The target is a bacterial glutamyl-tRNA amidotransferase, possibly just one domain of it.

Target sequence: MQSIKEKINGDLTSSMKAKDAVKVSALRLVLSAIKNREIEFRGAGKMKLTDSLPDADVMQVLSGMAKQRRESIEMFEQGGRHDLSEKEAAELNILMSYLPQQLSEKDVEKVVVEIIKETSATGIKDMGQVMKLVMAKVAGKADGKMVSEVVRRNLN

Starting minibinder: EEEEEEEEEEEEDAAARKQLKPYRLLFRFRKAVKKRLRRRALRRMSRRERRRLRVRLARLLAALYENVMAGKPVSAVYELFDAAA

Structure prediction before any mutation:
Amino acid sequence: MQSIKEKINGDLTSSMKAKDAVKVSALRLVLSAIKNREIEFRGAGKMKLTDSLPDADVMQVLSGMAKQRRESIEMFEQGGRHDLSEKEAAELNILMSYLPQQLSEKDVEKVVVEIIKETSATGIKDMGQVMKLVMAKVAGKADGKMVSEVVRRNLN
Amino acid sequence: EEEEEEEEEEEEDAAARKQLKPYRLLFRFRKAVKKRLRRRALRRMSRRERRRLRVRLARLLAALYENVMAGKPVSAVYELFDAAA
Repeated sequence: MQSIKEKINGDLTSSMKAKDAVKVSALRLVLSAIKNREIEFRGAGKMKLTDSLPDADVMQVLSGMAKQRRESIEMFEQGGRHDLSEKEAAELNILMSYLPQQLSEKDVEKVVVEIIKETSATGIKDMGQVMKLVMAKVAGKADGKMVSEVVRRNLN
Repeated sequence: EEEEEEEEEEEEDAAARKQLKPYRLLFRFRKAVKKRLRRRALRRMSRRERRRLRVRLARLLAALYENVMAGKPVSAVYELFDAAA
């Protein structure tokens, strides 16, 4: 079974052969971010020098980069810079292609309701606990902003 | 030969950090802009004043982005931010 990091490396090679400069640039940045996370884990004693970052952590890196792209798109639109917003959106689309199919709001709500029931959560005071458990279960498959809205709605 | 492998890994680590440095700067700046837009002091500003500030900070972020991606000095980033403040 091919890891996400391995797929990205292979796609980088293919993109270089195809001379797809935008994709090459995006994939190199992703690999650099993965490497940076590996450096962090080595410094924290969480993995050995020769270990590769697991898929779960690669998905977290990709999700964080995607969140940053969405935030930049919003800011560039507010500044009237649609040209920069479009550049960010193209990179966002590349990042999203490596994440598992995203859960619908309905699918996320099912997970949230189950976790609220399992934890006997009753209100906003439990928001942090519920969010932690939901994000662990949906890791990389749902936008954190949408998840938080669903959780808040179900904890009223 | 183990030394060569370890030295190559350090060079790869340094290259990754260098490639990510512009994006770390942009990330910090975007977070600072978001924090400024959420400060309680903005509650005293009119809706129009808040909108003007938001647009000005967004334009500053766009200018910063362009300078960083073009490889322009970090000092120019500071001057743009100070002028907007």

All structures and binding outcomes here are computed predictions, and none has been measured in an experiment.

The first candidate combines E9D, Y23M and A62S, and is a far poorer predicted binder than its parent, the starting design. In the parent, Tyr23 of the binder's first helix rests against the target's Leu29, Ala62 of the second helix meets the target's Phe76 and Arg81, and Glu9 only grazes the target's Leu49. The candidate cannot be placed reliably on the target. Losing an aromatic ring or putting a hydroxyl beside Phe76 could be costly, but the effects cannot be separated.

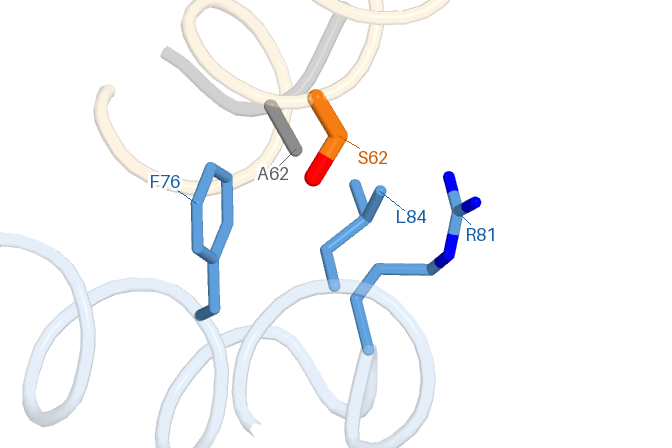
The A62S swap near the target's Phe76, Arg81 and Leu84, with the old side chain in gray, the new one in orange and target residues in blue. These views use one predicted model apiece and draw its polar contacts as dashes; the discussion ignores those that don't recur across predictions.

On its own, L57A is predicted to be harmful. Leu57, in the second helix, has no consistent contact with the target, so contacts do not explain why the binding mode becomes uncertain. The leucine may support the binder's own fold.

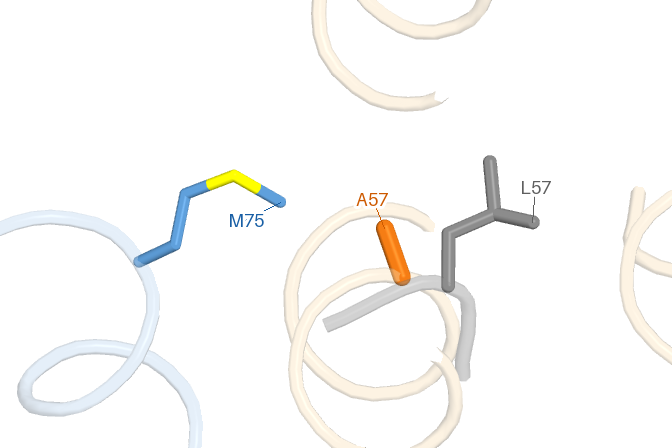
The L57A swap, shown with the target's Met75.

Together, E9A, E12A and A58L score below the parent. The binder's Glu9 and Glu12 only brush the target's Leu49 and Lys35, respectively, whereas Ala58 sits against its Met75 and Gln78. A leucine might crowd that spot, though the lost negative charges could also matter, and the prediction offers no dependable pose to inspect.

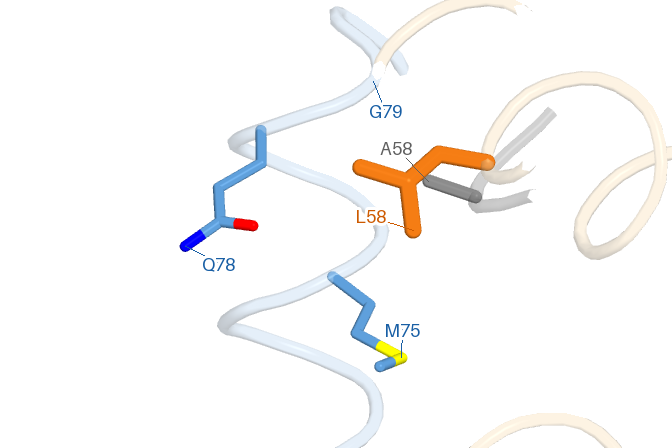
The A58L swap beside the target's Met75, Gln78 and Gly79.

Pairing A16V with R30Y is expected to hurt badly. In the first helix, Ala16 lies against the target's Ser32 and Lys35, while Arg30 runs along its Gln68 and Glu71, forming a salt bridge with Glu71 and a hydrogen bond to Ser72. Tyrosine cannot keep the salt bridge, and valine is bulkier than alanine and less suited to a helix. Either could contribute to the candidate's uncertain placement.

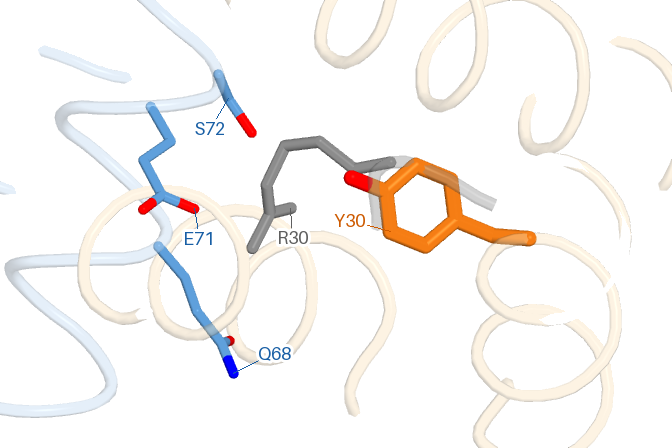
The R30Y variant laid onto the parent's pose, with the target's Gln68, Glu71 and Ser72.

The single swap R54L scores far below the parent. Arg54, in the second helix, leans on the target's Gln78, and with leucine there the model finds no convincing complex. A long side chain with a polar tip probably suits this glutamine better than a shorter, wholly nonpolar one.

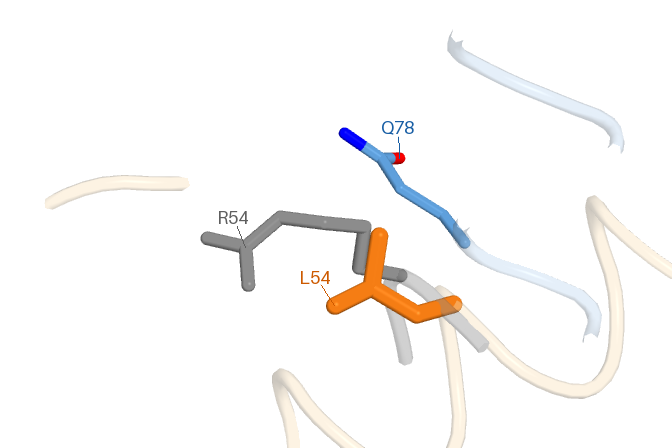
The R54L variant overlaid on the parent's pose near the target's Gln78.

A candidate carrying R24N and R30D is a much poorer predicted binder, with no well-defined pose. The binder's Arg24 has only a glancing contact with the target's Asn36. The more likely problem is at position 30, where a short, negative aspartate replaces the salt-bridge partner of the target's Glu71 and would be expected to repel it.

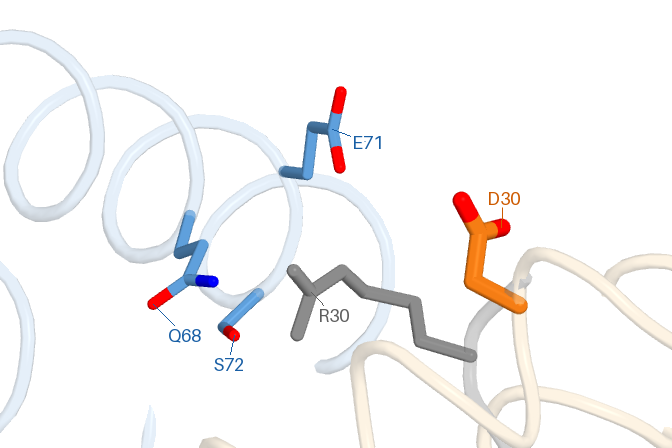
The R30D swap with the target's Gln68, Glu71 and Ser72.

K34P is predicted to be very harmful. The binder's Lys34 also forms a salt bridge with the target's Glu71. Proline removes that charge and, lacking a backbone amide hydrogen, tends to disrupt a helix, so either effect may explain why no reliable complex emerges.

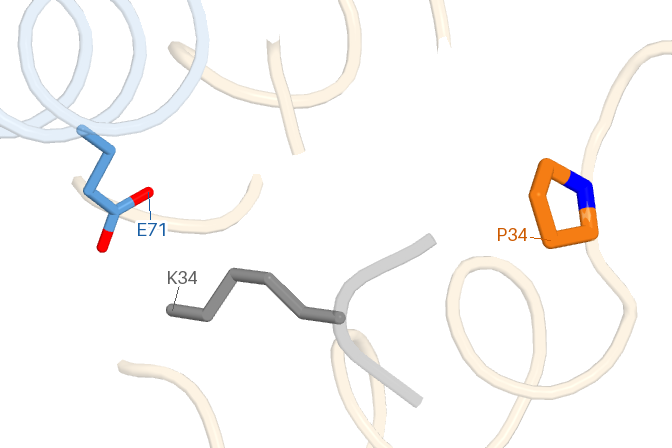
The K34P variant superimposed on the parent's pose beside the target's Glu71.

R30L, made alone, is expected to hurt. Leucine can supply neither the salt bridge to the target's Glu71 nor the hydrogen bond to its Ser72, and the pose becomes doubtful. In this parent, a short, branched hydrophobic side chain apparently does not make up for what the arginine provides.

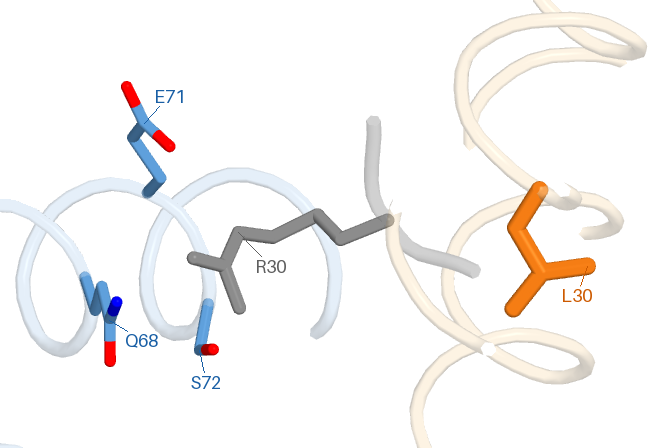
The R30L variant placed on the parent's pose, with the target's Gln68, Glu71 and Ser72.

With R17M, R59V and L61A, the candidate falls far below the parent. The binder's Arg17 only skims the target's Asn36 and Ile39, Arg59 lies over its Gly79, and Leu61 covers its Met75 and Phe76. Trimming position 61 to alanine plausibly leaves that hydrophobic patch underfilled, although the model gives no trustworthy pose and the other swaps may share the blame.

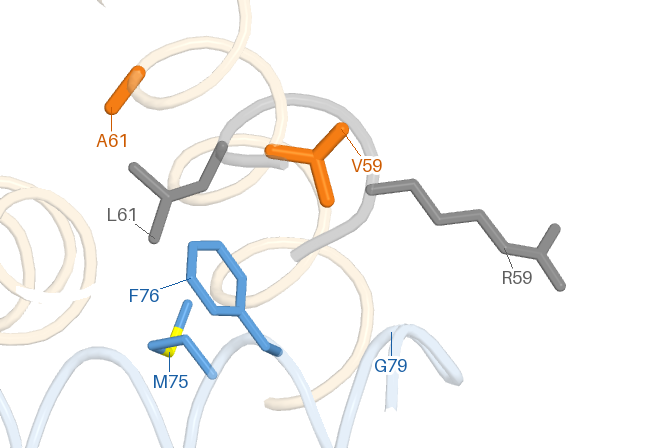
The L61A and R59V swaps laid onto the parent's pose, near the target's Met75, Phe76 and Gly79.

F27K is predicted to be helpful, and this candidate becomes the parent. Phe27, in the first helix, presses against the target's Gln68, which the new lysine hardly reaches. Elsewhere, the binder's Gln19 gains contact with the target's Leu29 and its Lys34 with Met75, while Ala58 loses touch with Met75. No new bond from Lys27 explains the gain. Removing a bulky ring from a polar spot may let the helix settle more comfortably.

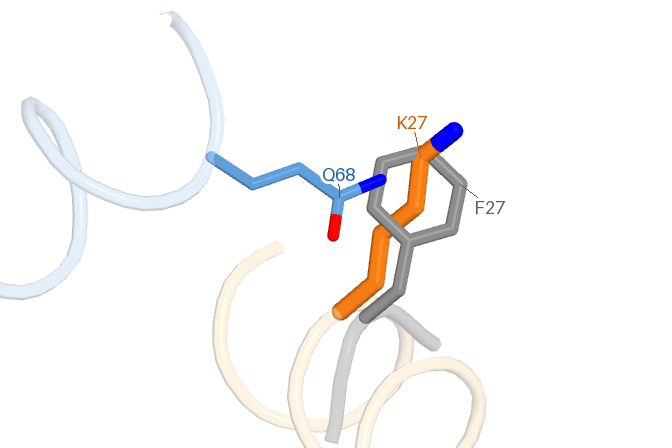
The F27K swap next to the target's Gln68.

Adding R24M and A58H to the new parent is expected to hurt considerably. The binder's Arg24 is still only marginally in touch with the target's Asn36, and Ala58 rests against its Gln78. The resulting complex is uncertain, but as with leucine, a larger residue at position 58 may not fit. Neither substitution has been tested alone.

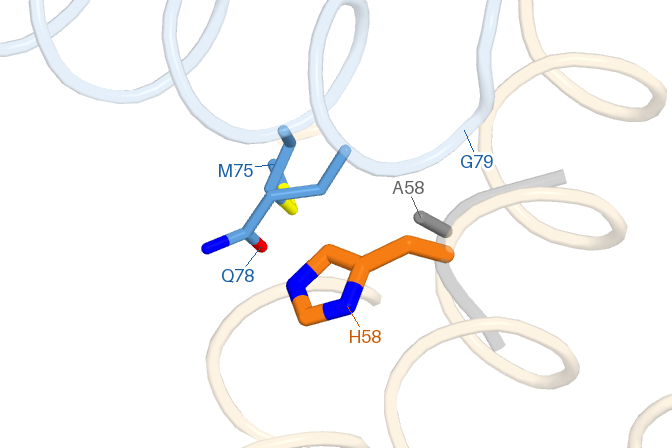
The A58H swap among the target's Met75, Gln78 and Gly79.

The combination of L20M and R30K scores well below the parent, by a large margin. The binder's Leu20 nestles against the target's Ser32, Ala33 and Asn36, and Arg30 now touches Met75 in addition to its earlier partners. Both swaps are conservative, yet the pose is no longer dependable. Lysine keeps the charge but may miss arginine's hydrogen-bonding geometry, and methionine may fit less snugly than leucine at position 20.

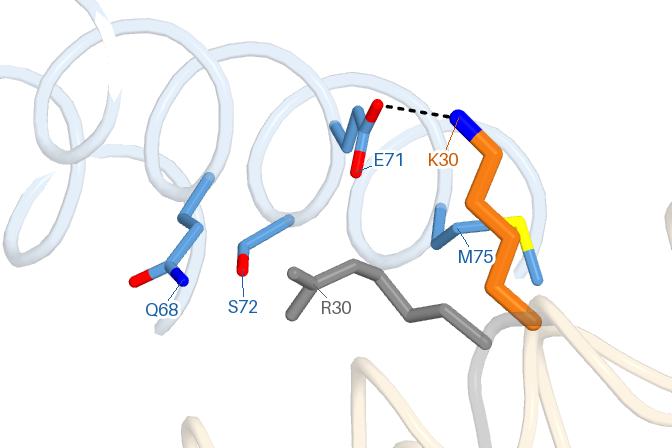
The R30K swap with the target's Gln68, Glu71, Ser72 and Met75.

E12I, Q19N and R30I together make a far poorer predicted binder. In the parent, Glu12 forms a salt bridge with the target's Lys35, and Gln19 contacts its Leu29 and hydrogen-bonds to its Ser32. The isoleucines remove the side-chain polar interactions of Glu12 and Arg30, while asparagine shortens the reach of position 19. These losses could add up, but the unresolved pose leaves their shares unknown.

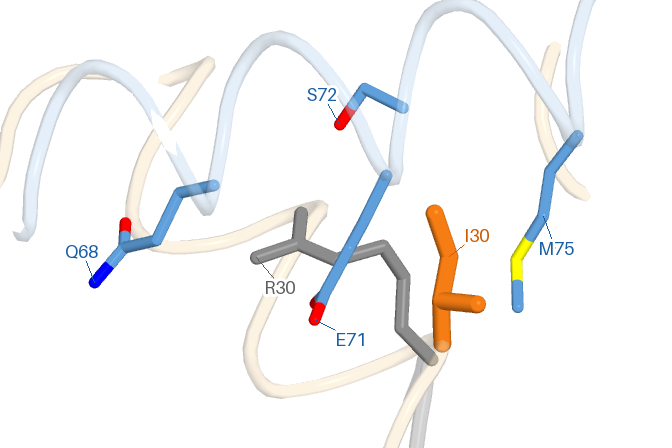
The R30I variant set onto the parent's pose, with the target's Gln68, Glu71, Ser72 and Met75.

The candidate with L26M and E66D scores above the parent and replaces it. Neither leucine nor methionine at binder position 26 makes a lasting target contact. In the second helix, Glu66 forms a salt bridge with the target's Arg81 but also lies near its negatively charged Asp83. The shorter Asp66 keeps the bridge without that close approach, which may account for the gain, although Met26 could contribute indirectly. The binder's Gln19 meanwhile loses its contact with Leu29.

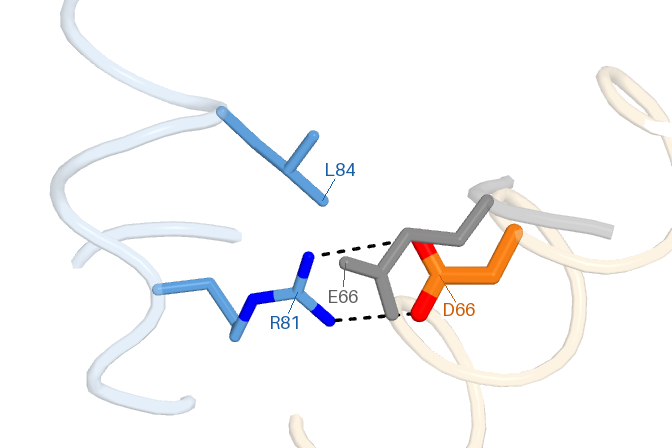
The E66D swap near the target's Arg81 and Leu84.

Made together, Y23R, R30M and L61Y are expected to help, and all are carried forward. Where Tyr23 lies against the target's Leu29 and Arg69, Arg23 forms salt bridges with Glu88 and Glu91 and a backbone hydrogen bond with Gln68. It still touches Arg69, despite their like charges. Met30 keeps the arginine's contacts with the target's Glu71 and Met75 but gives up the salt bridge and the hydrogen bond to Ser72. Tyr61 now hydrogen-bonds to that serine and covers both Met75 and Phe76, whereas Leu61 in the parent reaches only Met75.

This handover of Ser72, together with the new salt bridges and methionine's long, unbranched shape, may explain why replacing Arg30 is tolerated here, though no swap can be credited alone. Elsewhere, the binder's Gln19 regains Leu29 and Ala58 regains Met75. Its Glu9 loses a salt bridge with the target's Arg42, and Asp13 and Ala16 lose contact with Ile39 and Lys35, respectively.

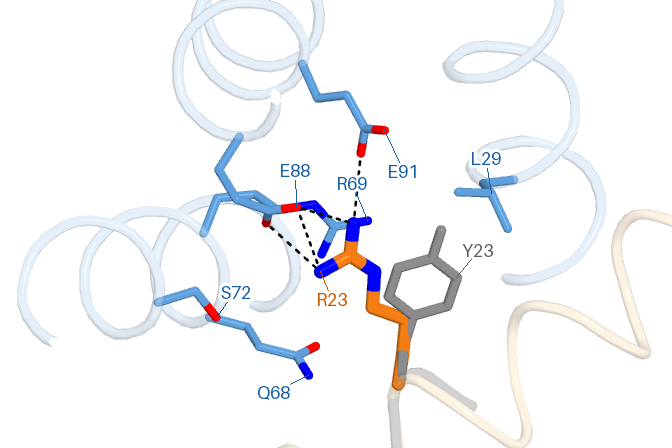
The Y23R swap with the target's Leu29, Gln68, Arg69, Ser72, Glu88 and Glu91.

Introducing L20E, P22A and A58G is predicted to be harmful, so the parent is kept. The binder's Leu20 touches the target's Leu29, Ser32 and Ala33, but Glu20 retains only Leu29. Gly58 merely grazes Met75, Gln78 and Gly79, where alanine sits firmly against Met75 and Gln78. Position 22 has no stable contact either way. The binder shifts, breaking the salt bridge from Asp13 to the target's Lys35 and the contacts of Gln19 with Leu29 and Met30 with Glu71. A charge on a largely nonpolar patch and a flexible glycine within a helix are both plausible causes.

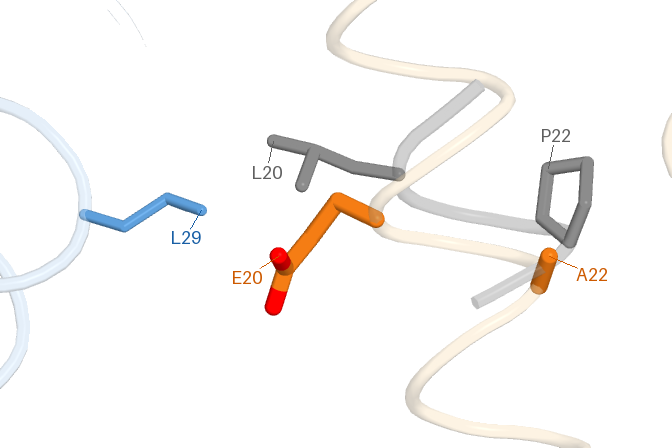
The L20E and P22A swaps near the target's Leu29, with the old binder laid onto the new pose.

The best design overall carries Y23R, L26M, F27K, R30M, L61Y and E66D. It is a far better predicted binder than the starting design, and its interface is modelled with confidence.

Final sequence: EEEEEEEEEEEEDAAARKQLKPRRLMKRFMKAVKKRLRRRALRRMSRRERRRLRVRLARLYAALYDNVMAGKPVSAVYELFDAAA

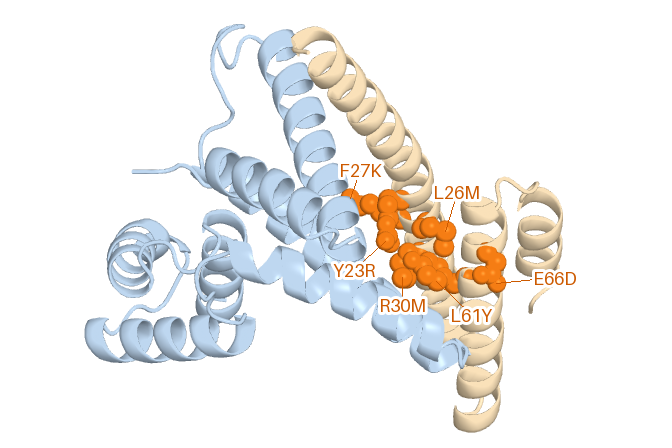
The whole final complex, with the target in pale blue, the binder in pale orange and side chains that differ from the start as orange spheres.

For this target, the predictions favor two binder helices that cover its hydrophobic patches and pair with the charges around them. The target's Met75, Phe76 and Leu84 are covered by Met30, Tyr61, Ala62 and Tyr65, with the hydroxyl of Tyr61 reaching Ser72. Alongside, a small Ala58 and the long Arg54 and Arg59 line Gln78 and Gly79. The patch around the target's Leu29 and Ala33 suits a nonpolar Leu20, with Gln19 beside it. Positive side chains are favored at binder position 23, for Glu88 and Glu91, and at 34, for Glu71. Negative ones at 12, 13 and 66 meet Arg28, Lys35 and Arg81, with a short aspartate at 66 staying clear of Asp83.

The predictions argue against proline at position 34, leucine at 54 and trimming Leu57, and they prefer lysine to phenylalanine at 27. Position 30 appears sensitive to context, since arginine gives way successfully only to methionine accompanied by Arg23 and Tyr61. More tentatively, because the evidence comes from combined swaps, they discourage an acid at 20 or 30, a small residue at 61, and either bulk or glycine at 58.